The binding site on this ferredoxin from Cytophagales posed a problem of mixed chemistry. It consisted almost entirely of loops, in which lysines and arginines lay among hydrophobic side chains, threonine hydroxyls and accessible backbone groups. A binder had to cover the nonpolar patches while accommodating the polar groups around them. All structures were models, and whether a substitution strengthened, weakened or maintained binding was decided by computation rather than measurement.

Target sequence: MENVIVITSLKDRSIIFSDNEESFLDIFKKEKIQWMNICGGKGKCTTCRMLVVNGSENISKPAEVEERFLFLNRLKPGERLACQAKPIKGRIEIKTPRDYKLPHINYSDD

Starting design, a helical minibinder of 73 residues: GIENIKKIIKKMRKVVKKHPEARNLLYDLEDLVEDEDLSDEEIIEDAKILFYLFKRILREKGDDEAIREVFDN

The predicted pose of the binder on its target:
Amino acid sequence: MENVIVITSLKDRSIIFSDNEESFLDIFKKEKIQWMNICGGKGKCTTCRMLVVNGSENISKPAEVEERFLFLNRLKPGERLACQAKPIKGRIEIKTPRDYKLPHINYSDD
Amino acid sequence: GIENIKKIIKKMRKVVKKHPEARNLLYDLEDLVEDEDLSDEEIIEDAKILFYLFKRILREKGDDEAIREVFDN
């Protein structure tokens, strides 16, 4: 089993990861992938959201702030916060939600 | 400045009644201006991004009047 994140909105960009308690946002920063994170990854906003296309069972359980945002309808079913969620193992496919795409990036699913 | 951003947020609140799909961006903007860990310069820069995304939703819906109401003085 390969530990891989695939970002389907960025031409299936693939990232090999280890289960080392890094968030998706930490991994994106290390890989120089631009991902919106206005609150700086502090769980105070929802701008780092990602849509999980496949492999949700391979991601950490929702953090308390993610559960709160879901209850408040600030986060939609199937969305996770990249700053809170951590990849655990296996294949995970994610994408940038349409309304949170950055203006200067060419996304492959436009 | 920050005062101008808050003025725009007030106008956005009226527009999201017609365009509920833009409501989450309004909430993110409201969280941004209340963030005690950010400088005014950081808030202003990040707000420009959220304004762009909000305007993009309105353009996709074809509501040019709403765009002018919120962003034109």

The binder met the site with its second helix, its third helix and the loop between them. Each candidate was made from the best design so far, the incumbent, and compared with it. All substitutions were in the binder.

The first candidate combined isoleucine 49 to leucine with tyrosine 52 to phenylalanine, both in the third helix, and was expected to enhance affinity. Ile49 had only grazed the target's Met36 and Leu102, whereas Leu49 settled against both and reached Pro103. Phe52 kept the tyrosine's contact with Pro103. Branching farther from the backbone may have let leucine fill this hydrophobic patch better, although the two effects were not separated. Both substitutions were carried forward.

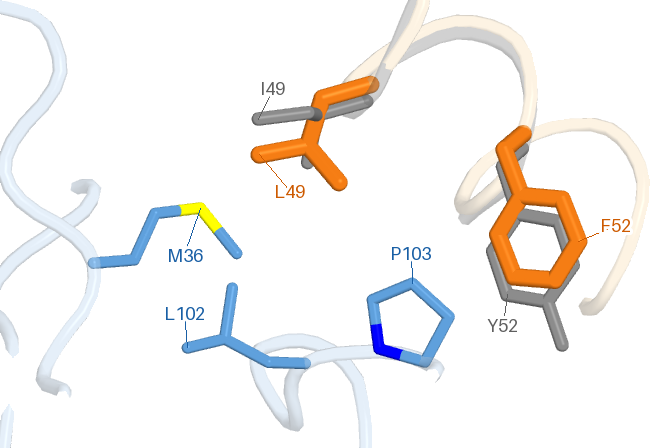
Isoleucine 49 to leucine and tyrosine 52 to phenylalanine beside Met36, Leu102 and Pro103, with old side chains in gray, new ones in orange and target residues in blue. Here and below, any dashes link polar atoms that lie close in one sampled model; a bond that most other predictions lack is treated as absent in the text.

Changing leucine 49 to glutamate was expected to reduce affinity. The side chain gave up the target's Met36, Leu102 and Pro103 and lay against Ile38 instead. A carboxylate is costly to strip of water, and this nonpolar patch probably offered little in return. Leu49 stayed.

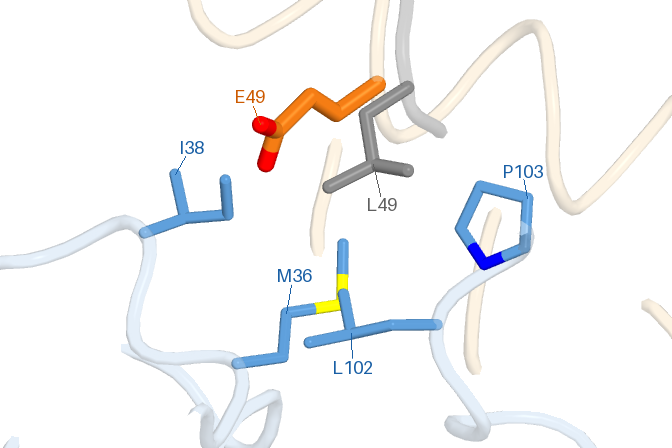
Leucine 49 to glutamate, with the target's Met36, Ile38, Leu102 and Pro103.

Reduced affinity was expected for phenylalanine 52 to leucine together with arginine 56 to asparagine. Leu52 still touched the target's Pro103, but Asn56, also in the third helix, found no lasting partner where arginine had hydrogen-bonded to the backbone of Lys101. The shorter side chain's lack of reach was the likelier cause, though it was not isolated. Neither substitution was kept.

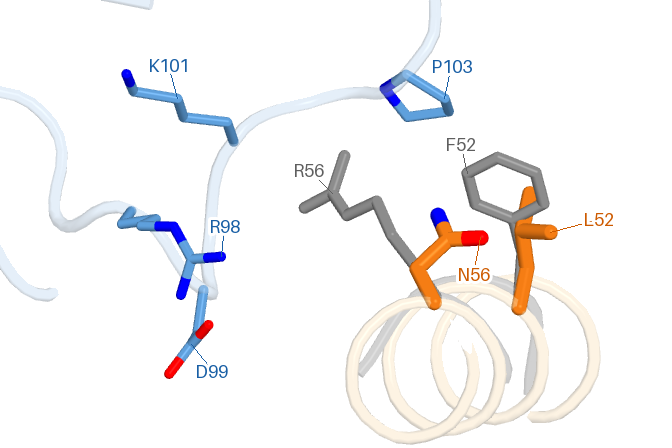
Phenylalanine 52 to leucine and arginine 56 to asparagine, with the target's Arg98, Asp99, Lys101 and Pro103.

In the second helix, asparagine 24 to phenylalanine was expected to enhance affinity. Asn24 had touched only the target's Arg74. Phe24 lay among Arg49, Arg74, Lys76 and Tyr100, and its backbone formed a hydrogen bond with Tyr100. Arginine and lysine offer long hydrocarbon stems as well as positive charges, both of which can suit an aromatic ring, and this plausibly explained the gain. The candidate became the incumbent.

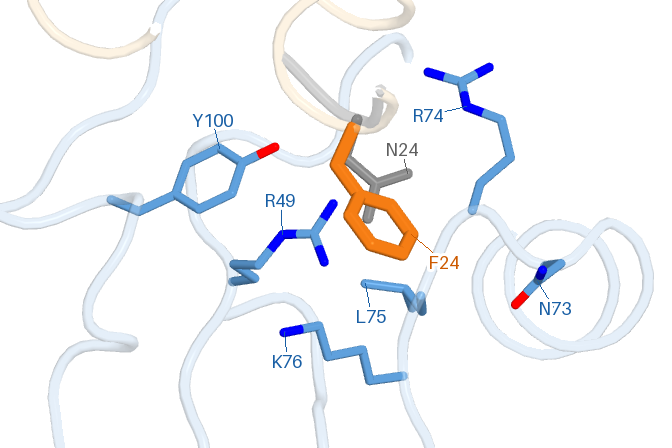
Asparagine 24 to phenylalanine, with the target's Arg49, Asn73, Arg74, Leu75, Lys76 and Tyr100.

Aspartate 46 to asparagine, in the third helix, was likewise expected to enhance affinity. Both residues rested against the target's Ile38, so the contacts did not explain the difference. One possibility was that a neutral amide was cheaper than a carboxylate to bury beside a hydrocarbon side chain. Asn46 was retained.

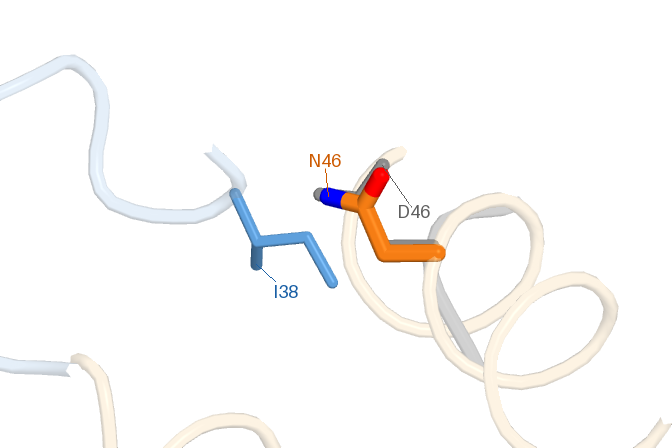
Aspartate 46 to asparagine, beside the target's Ile38.

With arginine 56 to glutamine, affinity was expected to fall. In the incumbent, arginine donated hydrogen bonds to the target's backbone at Arg98 and Lys101. Glutamine made no persistent contact, and the binder's Leu49 also lost touch with Leu102. This single substitution echoed the asparagine result, suggesting that an amide lacked the length and donor capacity of arginine. The incumbent stood.

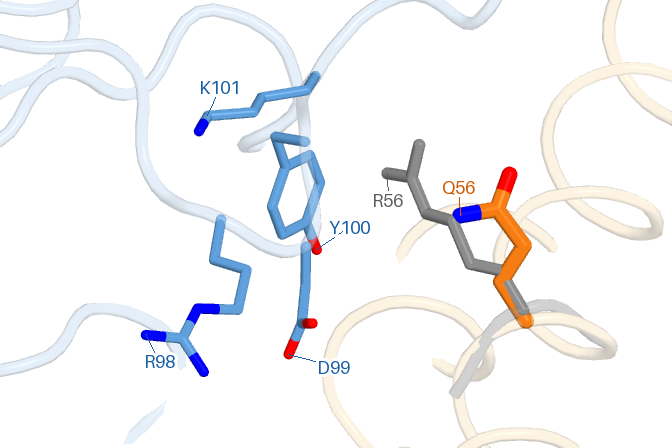
Arginine 56 to glutamine, with the target's Arg98, Asp99, Tyr100 and Lys101.

A candidate pairing leucine 25 to isoleucine with aspartate 31 to alanine, both in the second helix, was expected to enhance affinity. Ile25 lay against the target's Tyr100, as leucine had. Ala31 gave up a salt bridge to Arg74 and only brushed that residue and Lys44, while the binder's Arg56 gained side-chain packing against Lys101. The salt bridge was evidently dispensable in this pairing, perhaps offset by alanine's preference for helices, but neither substitution could be credited alone. Both were adopted.

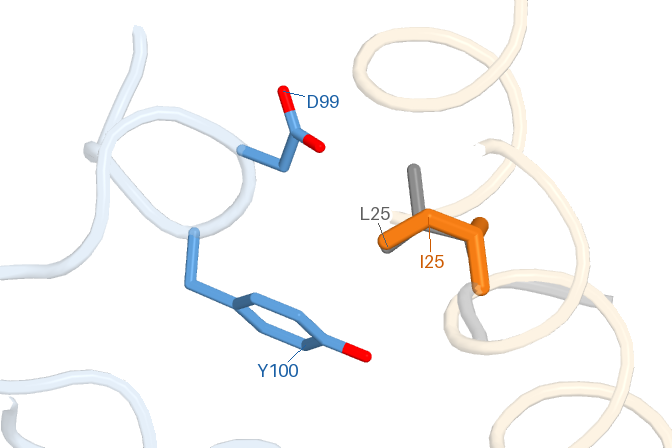
Leucine 25 to isoleucine, with the target's Asp99 and Tyr100.

Shortening isoleucine 57 to valine, in the third helix, was expected to leave affinity essentially unchanged. Valine preserved the contact with the target's Asp99, and the binder's Leu53 picked up one with Tyr100. The extra carbon of isoleucine apparently contributed little, and the incumbent kept Ile57.

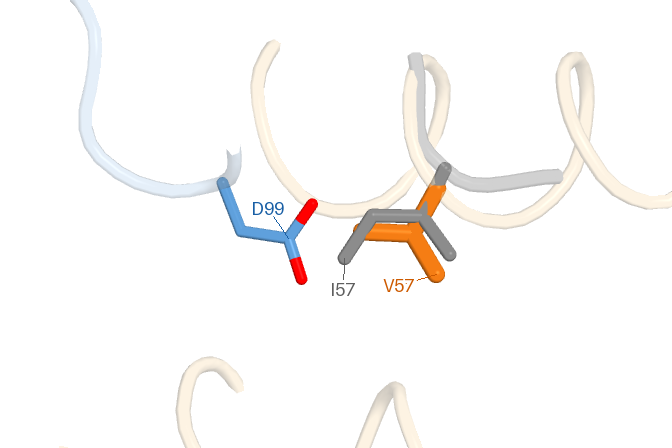
Isoleucine 57 to valine, beside the target's Asp99.

Isoleucine 25 to tyrosine was expected to reduce affinity sharply. Tyr25 kept the contact with the target's Tyr100, added one with Asp99 and hydrogen-bonded to the Asp99 backbone. Elsewhere in the binder, however, Phe24 lost its backbone hydrogen bond to Tyr100, Asp28 its packing against Thr46, and Arg56 its hydrogen bond to the Lys101 backbone. The larger ring seemed to win local contacts by displacing its neighbors, and it was rejected.

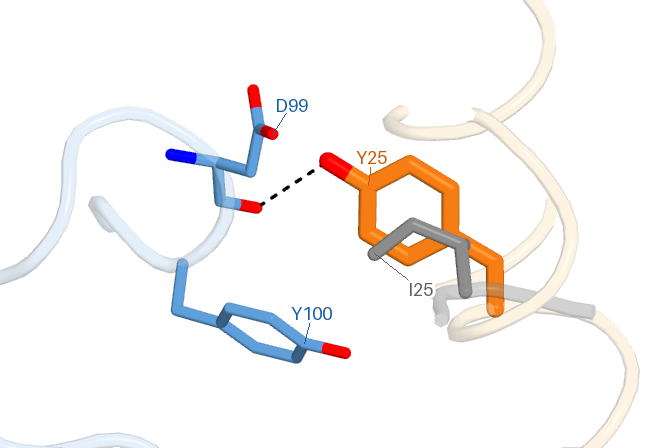
Isoleucine 25 to tyrosine, with the target's Asp99 and Tyr100.

A large reduction in affinity was expected from leucine 50 to lysine combined with phenylalanine 52 to methionine. These third-helix positions had covered the target's Ile38 and Pro103, respectively, but the candidate could not be placed reliably on the target, so its new contacts were unknown. Putting a charge against Ile38 was a plausible cause, although methionine could not be cleared. The pair was discarded.

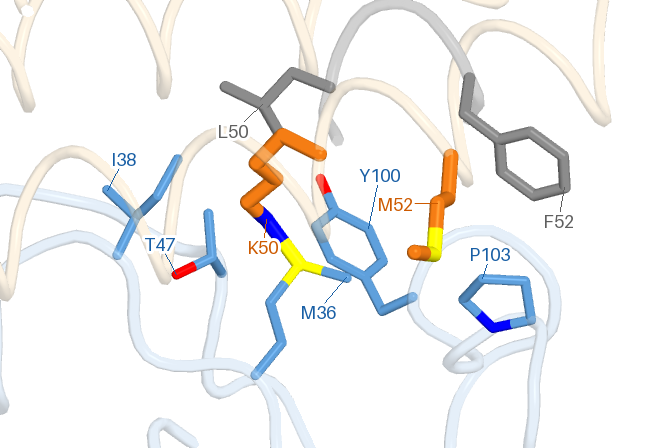
Leucine 50 to lysine and phenylalanine 52 to methionine, with the target's Met36, Ile38, Thr47, Tyr100 and Pro103.

Enlarging leucine 53 to phenylalanine, in the same helix, was expected to reduce affinity greatly. The ring kept leucine's contact with the target's Met36 and extended to Tyr100 and Lys101. Other binder residues changed partners: Phe24 gained Asp99, Leu50 gained Tyr100, and Asp28 formed a salt bridge with Arg74. Against this, Phe24 lost Lys76 and its backbone bond to Tyr100, and the binder's Asp35 lost its salt bridge to Lys44. The added bulk probably shifted the interface into a poorer fit, and Leu53 remained.

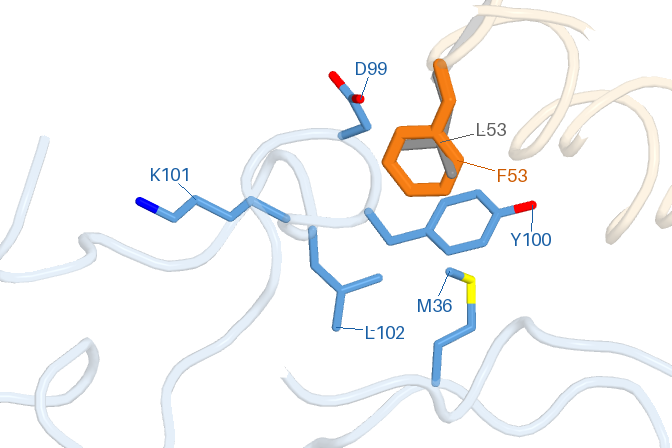
Leucine 53 to phenylalanine, with the target's Met36, Asp99, Tyr100, Lys101 and Leu102.

For aspartate 28 to leucine with arginine 56 to tryptophan, affinity was expected to drop steeply. Asp28, in the second helix, had hydrogen-bonded to the target's Thr46, through both backbone and side chain, and to Tyr100, while nestling against Thr46 and Thr47. Arg56 had held the backbone of Arg98 and Lys101. No dependable binding arrangement emerged for the candidate, possibly because polar anchors on both helices were removed at once. It was set aside.

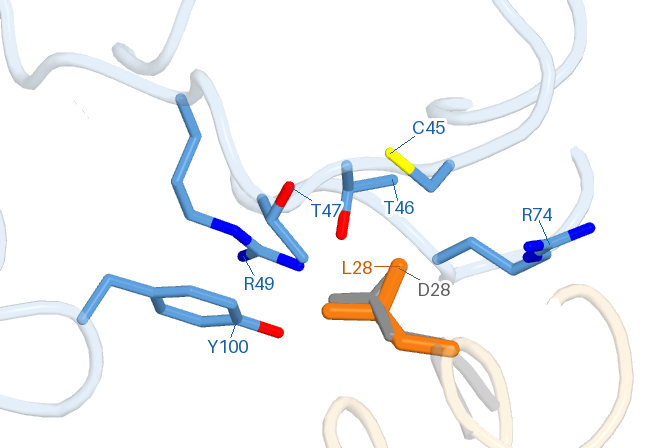
Aspartate 28 to leucine, overlaid on the incumbent's pose, with the target's Cys45, Thr46, Thr47, Arg49, Arg74 and Tyr100.

Little change in affinity was expected from phenylalanine 52 to isoleucine. Isoleucine touched the target's Pro103, as tyrosine, phenylalanine and leucine had, so this contact seemed not to require an aromatic ring. Phe52 stayed in the incumbent.

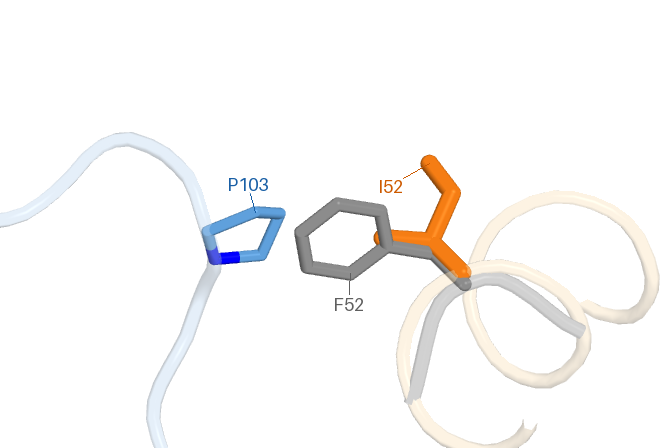
Phenylalanine 52 to isoleucine, beside the target's Pro103.

Arginine 23 to threonine, made alongside leucine 49 to tyrosine, was expected to reduce affinity severely. Arg23, in the second helix, had only skimmed the target's Asn73, and threonine had no stable contact. Tyr49 kept Pro103 but exchanged Met36 for Leu102, while the binder's Leu53 gained Tyr100 and Arg56 stopped packing against Lys101. Tyrosine may have been too large for the space beside Met36, although a contribution from Thr23 could not be excluded. Neither substitution was carried forward.

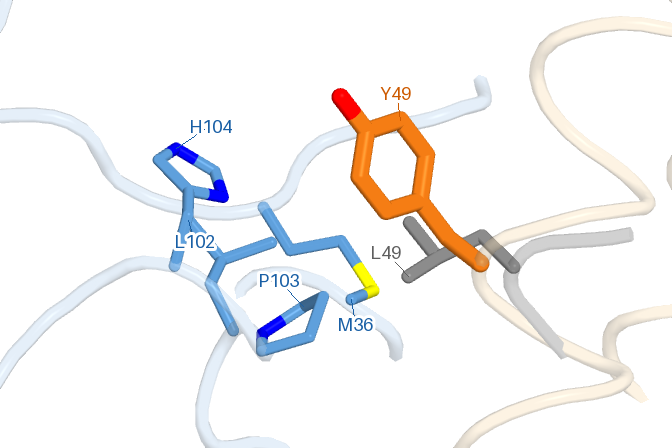
Leucine 49 to tyrosine, with the target's Met36, Leu102, Pro103 and His104.

The charge reversal of glutamate 60 to lysine, in the third helix, was expected to preserve affinity. Glu60 formed a salt bridge with the target's Arg98 but also sat near the like charge of Asp99. Lysine lost the bridge and exchanged that repulsion for one with Arg98. Beside this oppositely charged pair, neither sign appeared to hold a clear advantage, and Glu60 was kept.

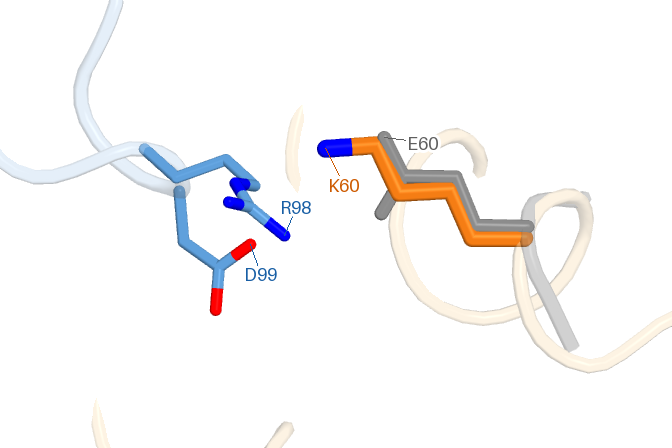
Glutamate 60 to lysine, with the target's Arg98 and Asp99.

Tyrosine 27 to isoleucine plus aspartate 28 to alanine was expected to reduce affinity markedly. Tyr27, in the second helix, had lain against the target's Arg74, and alanine could not reproduce the hydrogen bonds of Asp28 to Thr46 and Tyr100. The modelled complex was too uncertain to show new contacts, and either loss could have been responsible. The incumbent was unchanged.

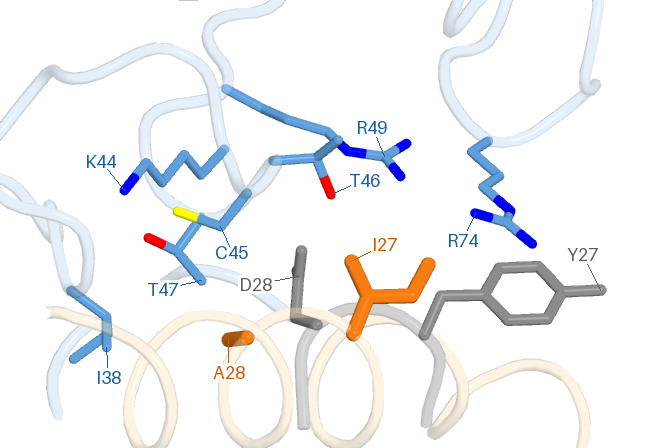
Tyrosine 27 to isoleucine and aspartate 28 to alanine, with the target's Ile38, Lys44, Cys45, Thr46, Thr47, Arg49 and Arg74.

Much lower affinity was expected for the charge-conserving pair of arginine 23 to lysine and aspartate 28 to glutamate. Lys23 did not keep the faint contact with the target's Asn73, while Glu28 reproduced the aspartate's contacts with Thr46, Thr47 and Tyr100. The binder's Phe24, however, left Arg49, Arg74 and Lys76 and gained Asp99. Glutamate's extra methylene may have maintained the hydrogen bonds only by shifting the helix, though the pairing left this uncertain. The candidate was not adopted.

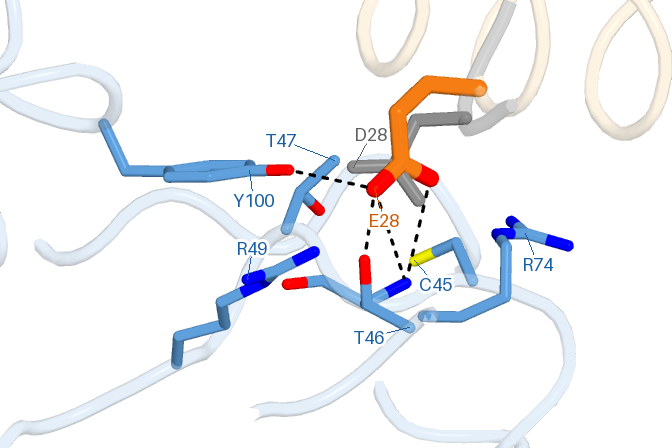
Aspartate 28 to glutamate, with the target's Cys45, Thr46, Thr47, Arg49, Arg74 and Tyr100.

Replacing leucine 53 with arginine was expected to cause a large reduction in affinity. Leucine had sat against the target's Met36, whereas the arginine candidate gave no trustworthy model of the complex. Taken with the phenylalanine result, this suggested a confined nonpolar space, poorly suited to a longer, charged side chain. Leu53 was retained.

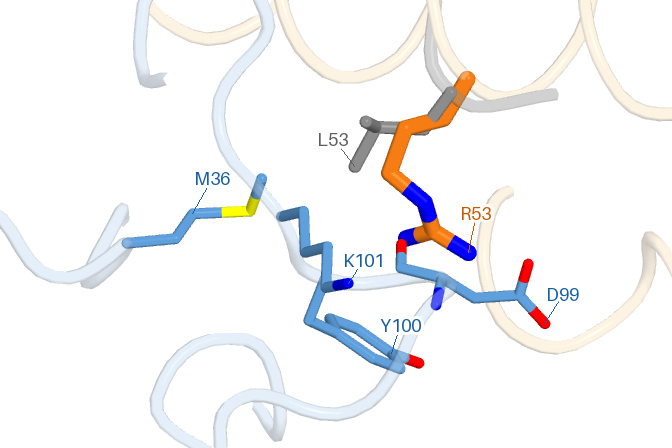
Leucine 53 to arginine, with the target's Met36, Asp99, Tyr100 and Lys101.

Aspartate 28 to proline was expected to reduce affinity drastically. Pro28 touched the target's Cys45 and Thr47 but made none of the hydrogen bonds to Thr46 and Tyr100, and the binder's Arg56 no longer rested against Lys101. This single substitution supported an anchoring role for the carboxylate, although proline's tendency to distort helices may also have contributed. The incumbent kept Asp28.

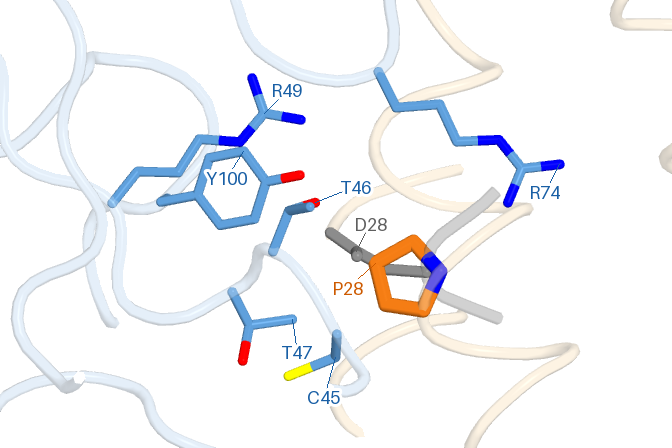
Aspartate 28 to proline, with the target's Cys45, Thr46, Thr47, Arg49, Arg74 and Tyr100.

The best design overall was therefore the candidate that introduced Ile25 and Ala31, which also carried Phe24, Asn46, Leu49 and Phe52. Its interface was modelled with confidence, and it was expected to have far higher affinity than the starting design.

Final sequence: GIENIKKIIKKMRKVVKKHPEARFILYDLEALVEDEDLSDEEIIENAKLLFFLFKRILREKGDDEAIREVFDN

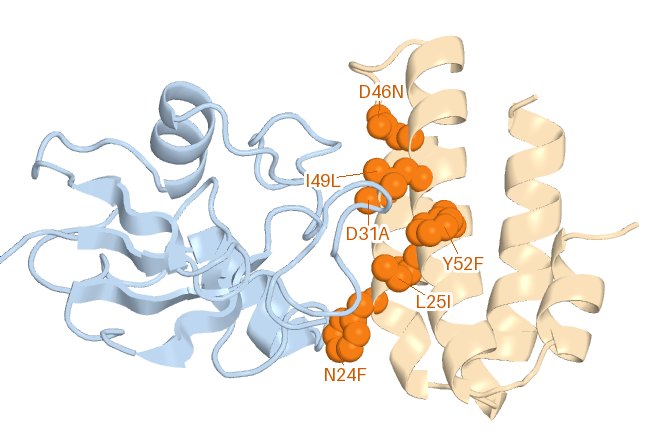
The final complex, with the target in pale blue, the binder in pale orange and the side chains that differ from the start as orange spheres.

On the second helix, the predictions favored an aromatic ring at binder position 24 among the target's Arg49, Arg74, Lys76 and Tyr100, a compact aliphatic residue at 25, and a short carboxylate at 28 bonded to Thr46 and Tyr100. On the third, they favored leucines at 49 and 53 against Met36, neutral residues at 46 and probably 50 beside Ile38, and arginine at 56 to reach the backbone of Arg98 and Lys101. The binder's Tyr27, Leu32, Asp35 and Asp37 also remained in contact, the aspartates pairing with Lys42 and Lys44, but none was tested alone. Positions 52, 57 and 60 allowed some variation. The predictions disfavored charge on the hydrophobic patch, shorter amides at 56, every candidate that replaced Asp28, and bulky rings at 25, 53 and possibly 49, where new contacts came at the expense of established ones.